Antibody variants against the lineage-specific thermal regulator protein

The starting design is an antibody Fv that uses loops from both chains to sit across helices, strands and loops of its target, the lineage-specific thermal regulator protein. All structures and binding changes here are computed, and none is confirmed by measurement.

Target: MRQTPPRKPDALQGTLDLLVLKTLSLGPEHGYGIAAHVQRASDDLLRMEEGSLYPALHRMEQAGWITASWQITDNNRRARVYRLARAGHKRLSDEQARWDRLADGVGRVMRFA

Starting design: VH: QVQLQESGPGLVKPSETLSLTCTVSGFSVSYYAWHWVRQAPGKGLEWLGVITPSGSTLYNTPFTSRLTISVDTSKNQFSLKLSSVTAADTAVYYCARLATFSENHWGQGTLVTVSS VL: EIVLTQSPDFQSVTPKEKVTITCRASQSIDDYLHWYQQKPDQSPKLLIKHASELESGIPSRFSGSGSGTDFTLTINSLEAEDAATYYCQQLYSIRFTFGQGTKLEIK

Numbering is sequential along each chain. Heavy-chain CDR-H1 rests on target Leu26 and Ala41, CDR-H2 hydrogen-bonds to target Glu29 and Arg40, and CDR-H3 places its Phe101 against target Leu84, Ala85, Arg86 and His89. Light-chain Asp31 and Glu53 form salt bridges with target Arg86, while CDR-L3 lies by target Pro28 and Gln71. This design is the current lead until a variant outranks it.

What happens when heavy-chain p.Thr100Trp and p.Phe101Thr are made together in CDR-H3?

Prediction: The pair is predicted to weaken binding greatly and is dropped. Heavy-chain Thr100 has no steady contact, whereas Phe101 covers the target patch around Leu84 and His89. The variant cannot be placed reliably, so loss of that ring is only a plausible cause.

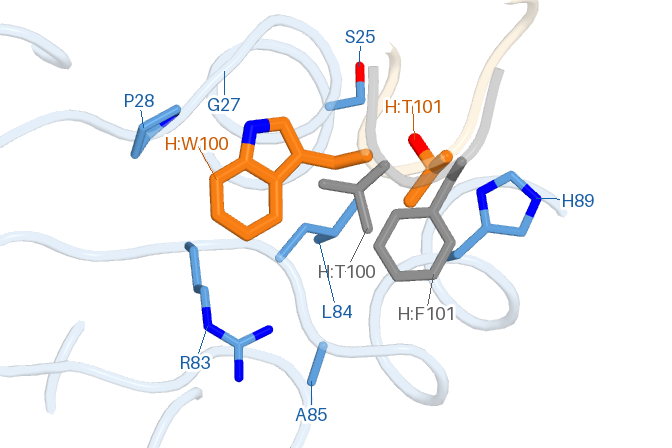
Heavy-chain p.Thr100Trp and p.Phe101Thr (old side chains gray, new orange) near target Ser25, Leu84 and His89 (blue). Each close-up shows one of several predicted models, with close polar atoms joined by dashes; the description keeps to bonds found in a majority of the models.

How does a variant with heavy-chain p.Tyr31Phe in CDR-H1 and p.Ser54Gln in CDR-H2 fare?

Prediction: Predicted binding is about the same, so the current lead stays. Heavy-chain position 31 leaves target Ala41 and just grazes Leu26. Heavy-chain Gln54 gives up serine's hydrogen bonding to target Glu29 and only brushes Gly33, His37 and Arg40, suggesting that the old contacts contribute little.

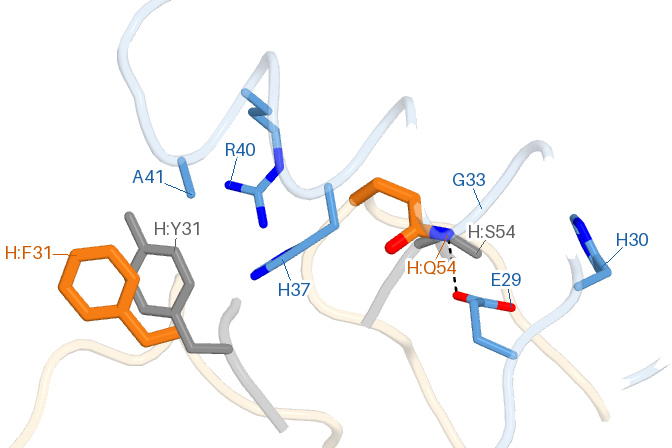
Heavy-chain p.Tyr31Phe and p.Ser54Gln near target Glu29, Gly33, His37 and Ala41.

What follows from heavy-chain p.Phe101Tyr with light-chain p.Asp31Phe in CDR-L1?

Prediction: The predicted effect is neutral, and neither swap is kept. The tyrosine hydrogen-bonds to the backbone of target Leu84 but no longer packs against Ala85 or Arg86. The light-chain phenylalanine trades a salt bridge with target Arg86 for packing against it.

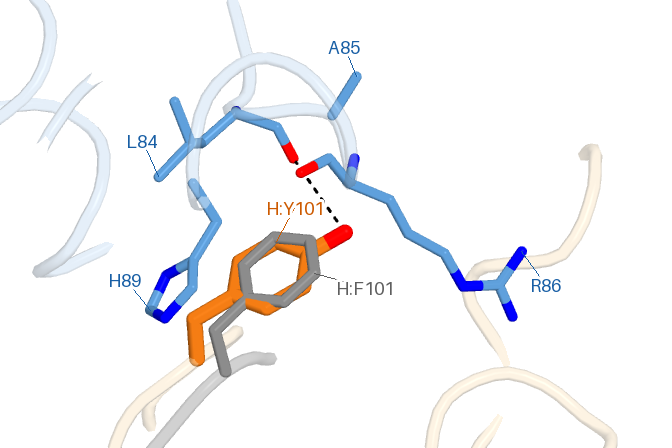
Heavy-chain p.Phe101Tyr beside target Leu84, Ala85, Arg86 and His89.

What about heavy-chain p.Thr57His in CDR-H2 together with p.Phe101Ser?

Prediction: These swaps are predicted to weaken binding and are set aside. Heavy-chain Thr57 only skims target Asp74, so replacing the well-packed Phe101 with a small polar residue seems the likelier cause. There is no dependable model of this complex to check that against.

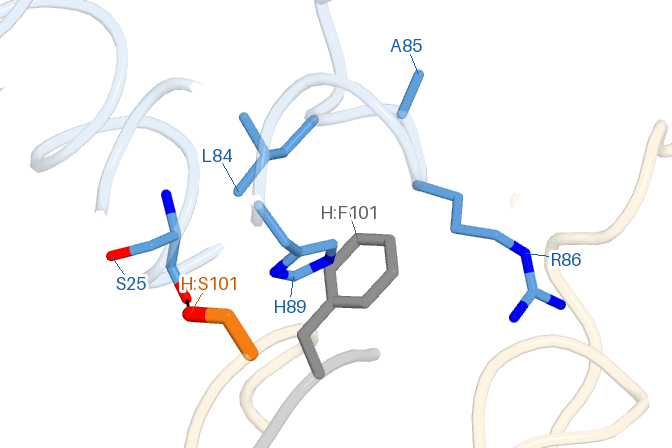
Heavy-chain p.Phe101Ser near target Ser25, Leu84, Arg86 and His89.

What does light-chain p.Asp31Phe do alone?

Prediction: It leaves predicted binding essentially unchanged and is not adopted. The ring lies against target Ala85 and Arg86 in place of the salt bridge, while heavy-chain Phe101 loses contact with both. Gains and losses may cancel.

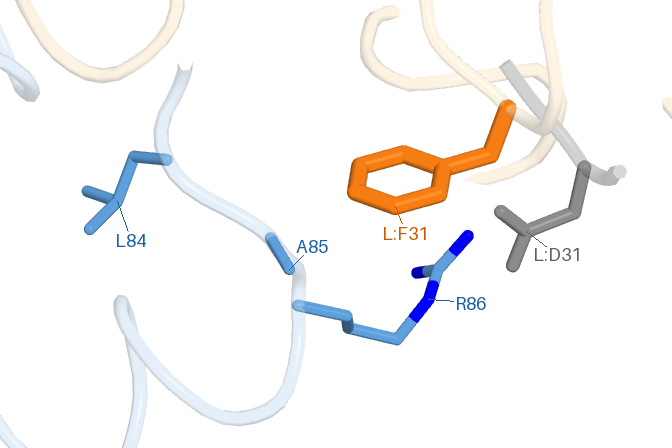
Light-chain p.Asp31Phe beside target Leu84, Ala85 and Arg86.

What does heavy-chain p.Phe101Trp do alone?

Prediction: This swap is predicted to strengthen binding, and the variant becomes the current lead. Tryptophan keeps the packing against target Leu84, Ala85, Arg86 and His89 and adds a hydrogen bond to the Leu84 backbone. Its broad ring and NH donor probably suit a patch offering both nonpolar surface and exposed backbone. Nearby, light-chain Tyr32 also settles against target Leu84.

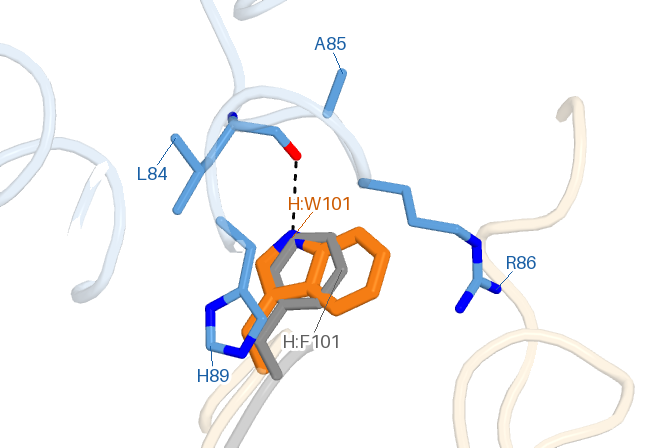
Heavy-chain p.Phe101Trp beside target Leu84, Ala85, Arg86 and His89.

How do heavy-chain p.Tyr32Val in CDR-H1 and p.Trp101Asp affect the current lead?

Prediction: The predicted effect is strongly negative, so both are rejected. Heavy-chain Tyr32 makes only glancing contact with target Leu26, whereas Trp101 supplies broad packing and a hydrogen bond. A small charged aspartate is unlikely to replace that ring, even near target Arg86, though the variant's position on the target is uncertain.

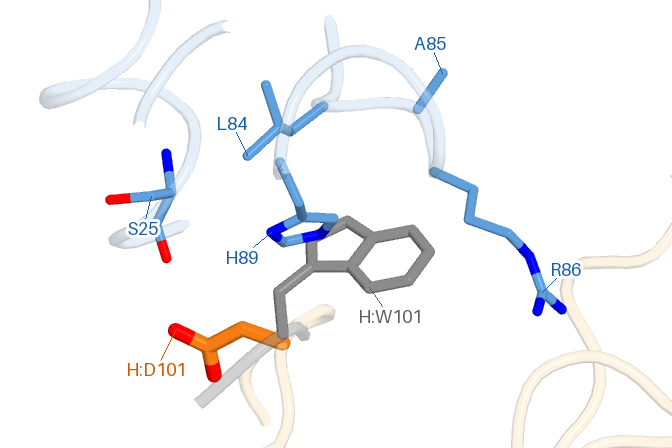
Heavy-chain p.Trp101Asp near target Ser25, Leu84, Arg86 and His89.

What is the effect of heavy-chain p.Thr100Leu?

Prediction: Computed binding hardly moves, and threonine stays. The threonine grazes target Ser25 and Gly27, and the leucine grazes target Leu84. The extra nonpolar bulk apparently finds little surface to cover.

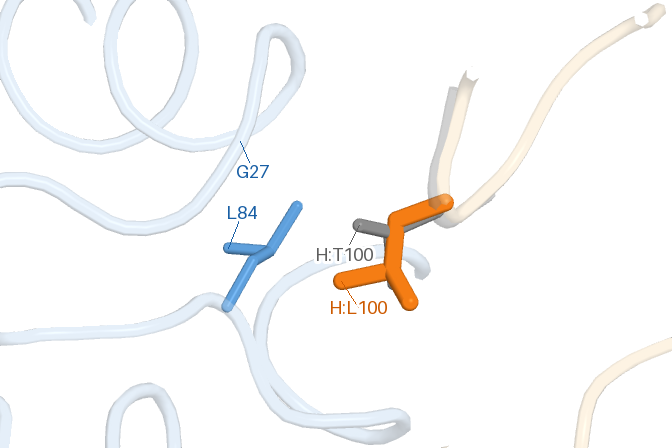
Heavy-chain p.Thr100Leu near target Gly27 and Leu84.

What happens with light-chain p.Ser93His and p.Ile94Ser in CDR-L3?

Prediction: No clear change in binding is predicted, and the current lead stands. Light-chain His93 packs against target Gln71, where serine made a hydrogen bond. Light-chain Ser94 loses isoleucine's packing against target Pro28, Thr73 and Val81 but adds a side-chain hydrogen bond to Gln71. Polar and nonpolar contacts seem able to substitute for each other here.

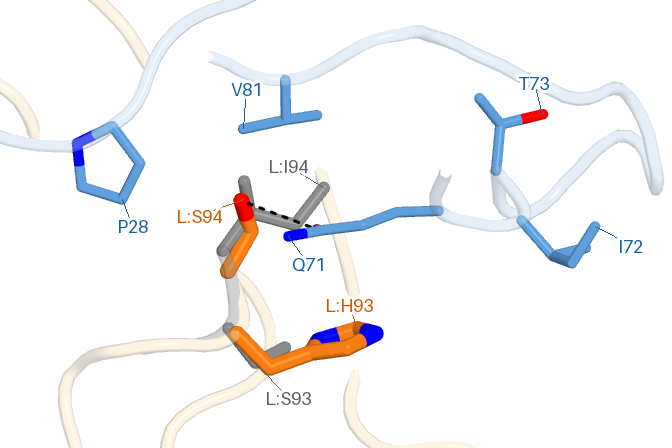
Light-chain p.Ser93His and p.Ile94Ser near target Pro28, Gln71, Thr73 and Val81.

How does the CDR-H2 pair of heavy-chain p.Ser54Glu and p.Tyr59Arg compare?

Prediction: Binding is predicted to weaken, and the pair is discarded. In the current lead, heavy-chain Ser54 sits by target His37 and Arg40. Glutamate there touches target Ala36 but brings its negative charge close to Glu29. Heavy-chain position 59 scarcely reaches target Asp74 with either residue, making repulsion the likelier explanation.

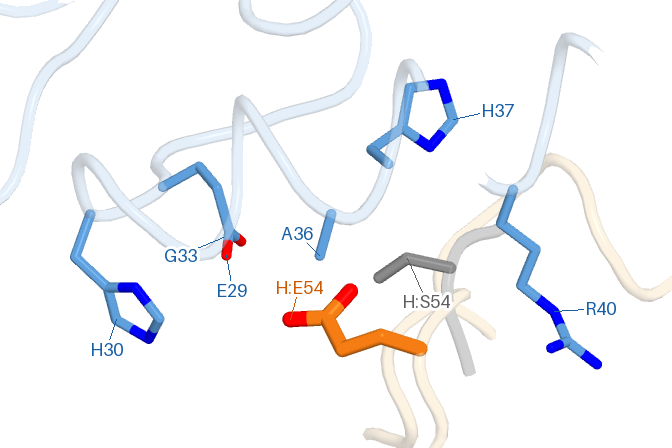
Heavy-chain p.Ser54Glu near target Glu29, Ala36, His37 and Arg40.

What results from combining heavy-chain p.Trp101Tyr with light-chain p.Ile94Arg?

Prediction: The predicted effect is roughly neutral, so neither is carried forward. Tyrosine covers the same patch as tryptophan and hydrogen-bonds to the backbones of target Leu84 and Arg86. Arginine still lies against target Pro28 and Val81, adding a salt bridge with Glu29 and a hydrogen bond to His30. A gain from one swap could be masking a loss from the other.

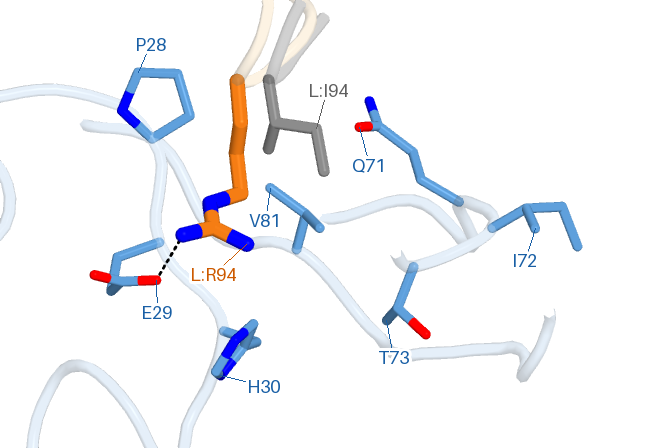
Light-chain p.Ile94Arg near target Pro28, Glu29, His30 and Val81.

What do light-chain p.Tyr32Asp in CDR-L1 and p.His50Asp in CDR-L2 do?

Prediction: They are predicted to weaken binding and are not kept. Light-chain Asp32 forms a salt bridge with target Arg83, and light-chain Asp50 with target Arg86, which histidine only brushed. However, tyrosine's packing against target Arg83 and Leu84 disappears, along with its hydrogen bond to the Leu84 backbone, and the antibody shifts. The new charge pairs apparently fail to repay those losses.

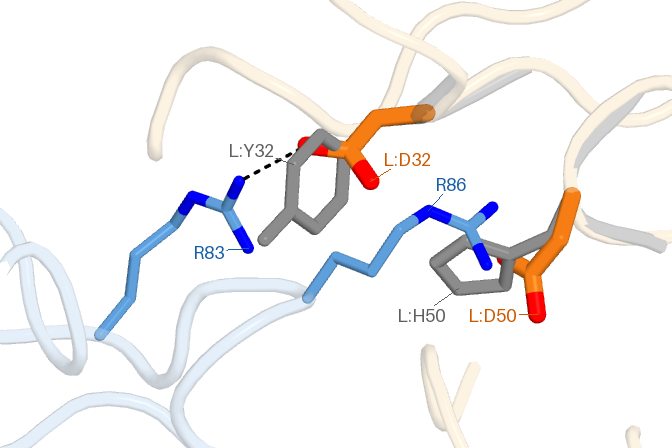
Light-chain p.Tyr32Asp and p.His50Asp by target Arg83 and Arg86, with the old binder laid onto the new pose.

How does a variant with heavy-chain p.Ala33Tyr in CDR-H1 and p.Ser102Glu in CDR-H3 fare?

Prediction: The predicted effect is positive, and both swaps join Trp101 in the current lead. Where alanine hardly reaches target Leu26, tyrosine packs against it and hydrogen-bonds to target Glu29. Where serine has no steady partner, the longer, acidic glutamate forms a salt bridge with target Lys22, hydrogen-bonds to Ser25 and touches Leu26. Heavy-chain Ala99 and Thr100 also engage this helix, although heavy-chain Ser54 loses contacts. Both swaps plausibly fill unused space, but their contributions cannot be separated.

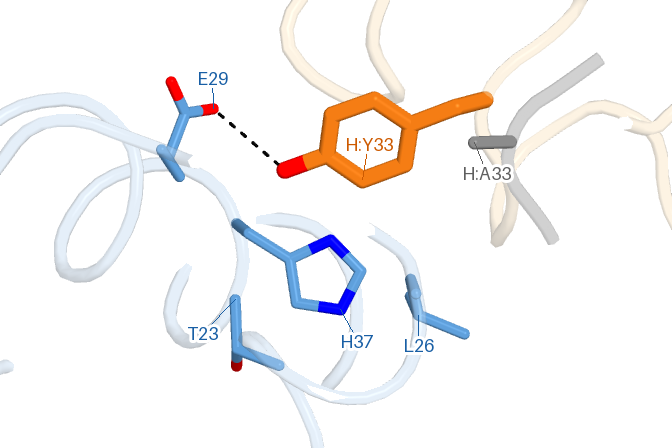
Heavy-chain p.Ala33Tyr near target Thr23, Leu26, Glu29 and His37.

What is the effect of light-chain p.Ser93Pro?

Prediction: It is predicted to weaken binding sharply, so serine stays. Serine only skims target Pro28 and Gln71, while proline packs against Gln71 and makes a backbone hydrogen bond to target Arg83. Elsewhere, light-chain Tyr92 loses its hydrogen bond to target Gln71, heavy-chain Tyr33 its bond to target Glu29, and light-chain Tyr32 its packing against target Leu84. Proline's rigid backbone may distort CDR-L3 and unsettle its neighbours, but the contacts do not fully explain so large a drop.

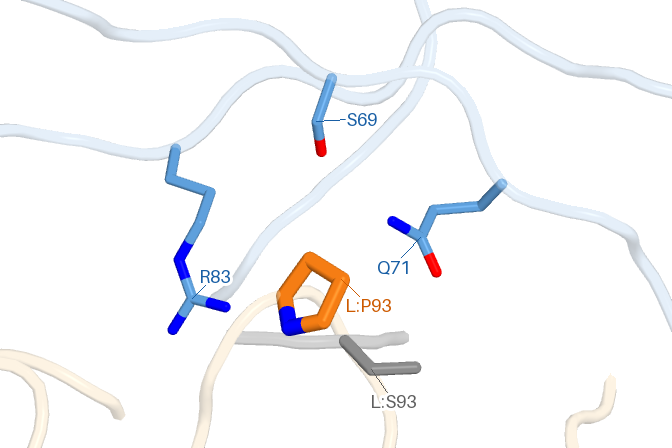
Light-chain p.Ser93Pro near target Ser69, Gln71 and Arg83.

What follows from light-chain p.Ser52Asp in CDR-L2 with p.Phe96Tyr in CDR-L3?

Prediction: Together they are predicted to strengthen binding, and both enter the current lead. Light-chain position 52 goes from no stable contact to a salt bridge with target Arg86, while either ring at position 96 rests on target Pro28. Heavy-chain Leu58 also gains contact with target Asp74. The added charge pair is the most visible explanation, though neither swap is tested alone.

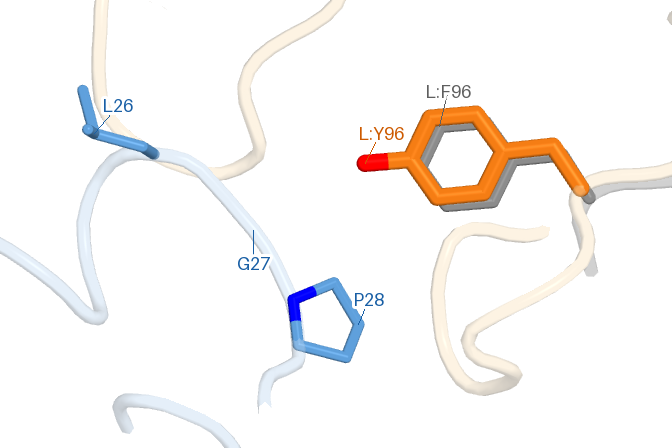
Light-chain p.Phe96Tyr near target Leu26, Gly27 and Pro28.

What happens when heavy-chain p.Leu98Trp in CDR-H3 accompanies light-chain p.Glu53Gly in CDR-L2?

Prediction: The predicted effect is negative, and the current lead holds. Tryptophan, like leucine, only brushes target Leu26. Glycine removes both the salt bridge and the packing that glutamate makes with target Arg86, a likely cost. Heavy-chain Tyr33 also loses target Glu29 and His37, so the bulky tryptophan may be disturbing its surroundings.

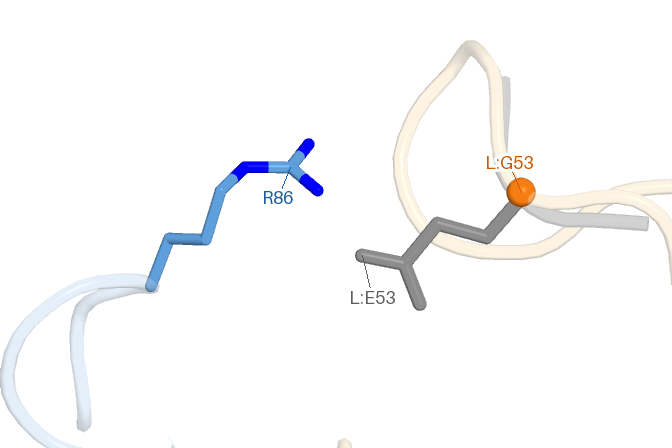
Light-chain p.Glu53Gly beside target Arg86.

How do heavy-chain p.Tyr33Thr and p.Ser54Glu perform together?

Prediction: This variant is predicted to weaken binding and is passed over. Threonine hardly reaches target Leu26 and lacks tyrosine's packing against His37 and hydrogen bond to Glu29. Glutamate keeps serine's packing against target Ala36 and Arg40 but again approaches the like-charged Glu29. Either swap could be responsible.

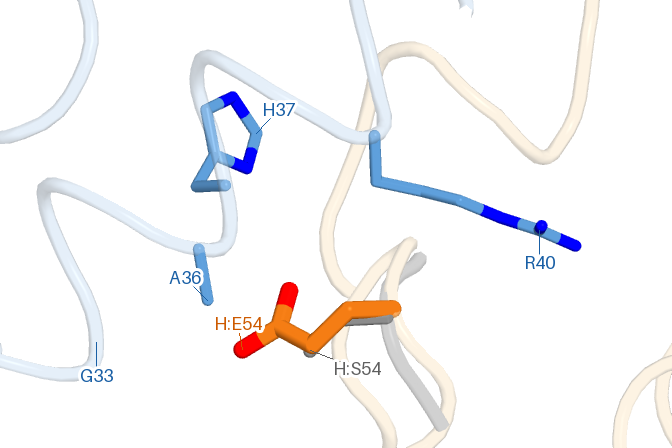
Heavy-chain p.Ser54Glu near target Gly33, Ala36, His37 and Arg40.

What about heavy-chain p.Pro53Glu in CDR-H2 with p.Ala99Ile in CDR-H3?

Prediction: A large negative effect is predicted, and neither swap is kept. Glutamate contacts target His37 and Arg40 but loses proline's backbone hydrogen bond to Arg40. Isoleucine rests on target Leu26 as alanine does, yet heavy-chain Tyr33 loses its packing against target Leu26 and His37. Crowding by isoleucine or a looser loop without proline could account for this.

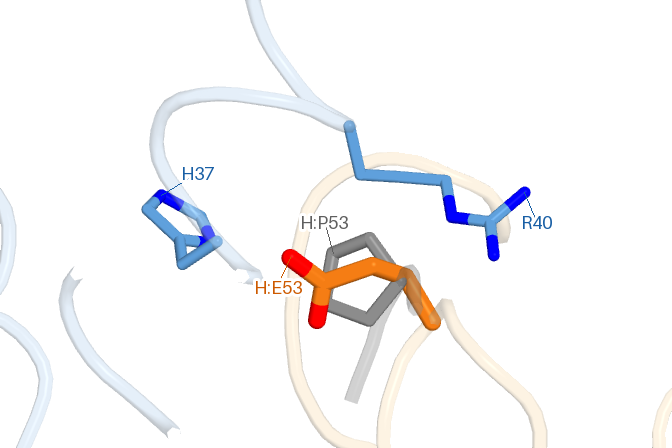
Heavy-chain p.Pro53Glu beside target His37 and Arg40.

The best design overall carries heavy-chain p.Ala33Tyr, p.Phe101Trp and p.Ser102Glu with light-chain p.Ser52Asp and p.Phe96Tyr. It is predicted to bind far more strongly than the starting design, and its interface is modelled with confidence.

Final design: VH: QVQLQESGPGLVKPSETLSLTCTVSGFSVSYYYWHWVRQAPGKGLEWLGVITPSGSTLYNTPFTSRLTISVDTSKNQFSLKLSSVTAADTAVYYCARLATWEENHWGQGTLVTVSS VL: EIVLTQSPDFQSVTPKEKVTITCRASQSIDDYLHWYQQKPDQSPKLLIKHADELESGIPSRFSGSGSGTDFTLTINSLEAEDAATYYCQQLYSIRYTFGQGTKLEIK

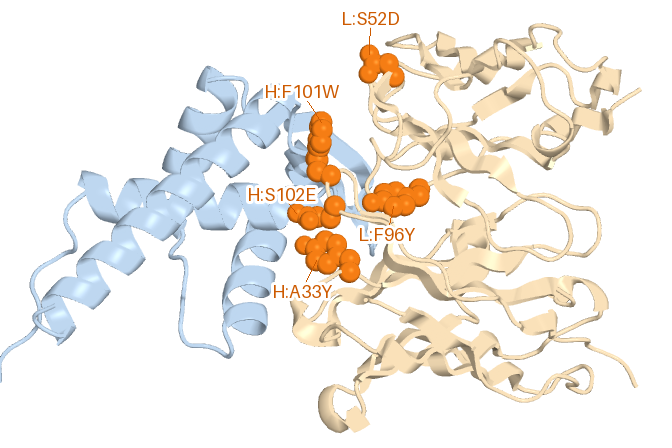
The final complex, with the target pale blue, the binder pale orange and side chains that differ from the start as orange spheres.

Against this target, the predictions favor a large aromatic residue at heavy-chain 101, covering target Leu84, Ala85, Arg86 and His89. Tryptophan has the clearest support, and tyrosine appears tolerated. They also favor heavy-chain Tyr33 with Glu102, which together engage target Lys22, Ser25, Leu26 and Glu29. On the light chain, they favor acidic residues at 52 and 53 facing target Arg86, tyrosine at 32 against target Arg83 and Leu84, and an aromatic ring at 96 on target Pro28. Heavy-chain 31 and light-chain 31 and 94 appear more permissive.

The predictions disfavor proline at light-chain 93. On the less direct evidence of paired swaps, they also disfavor small polar or acidic residues at heavy-chain 101, glutamate at heavy-chain 53 or 54, extra bulk at heavy-chain 98 or 99, and giving up the ring of light-chain Tyr32 for a salt bridge.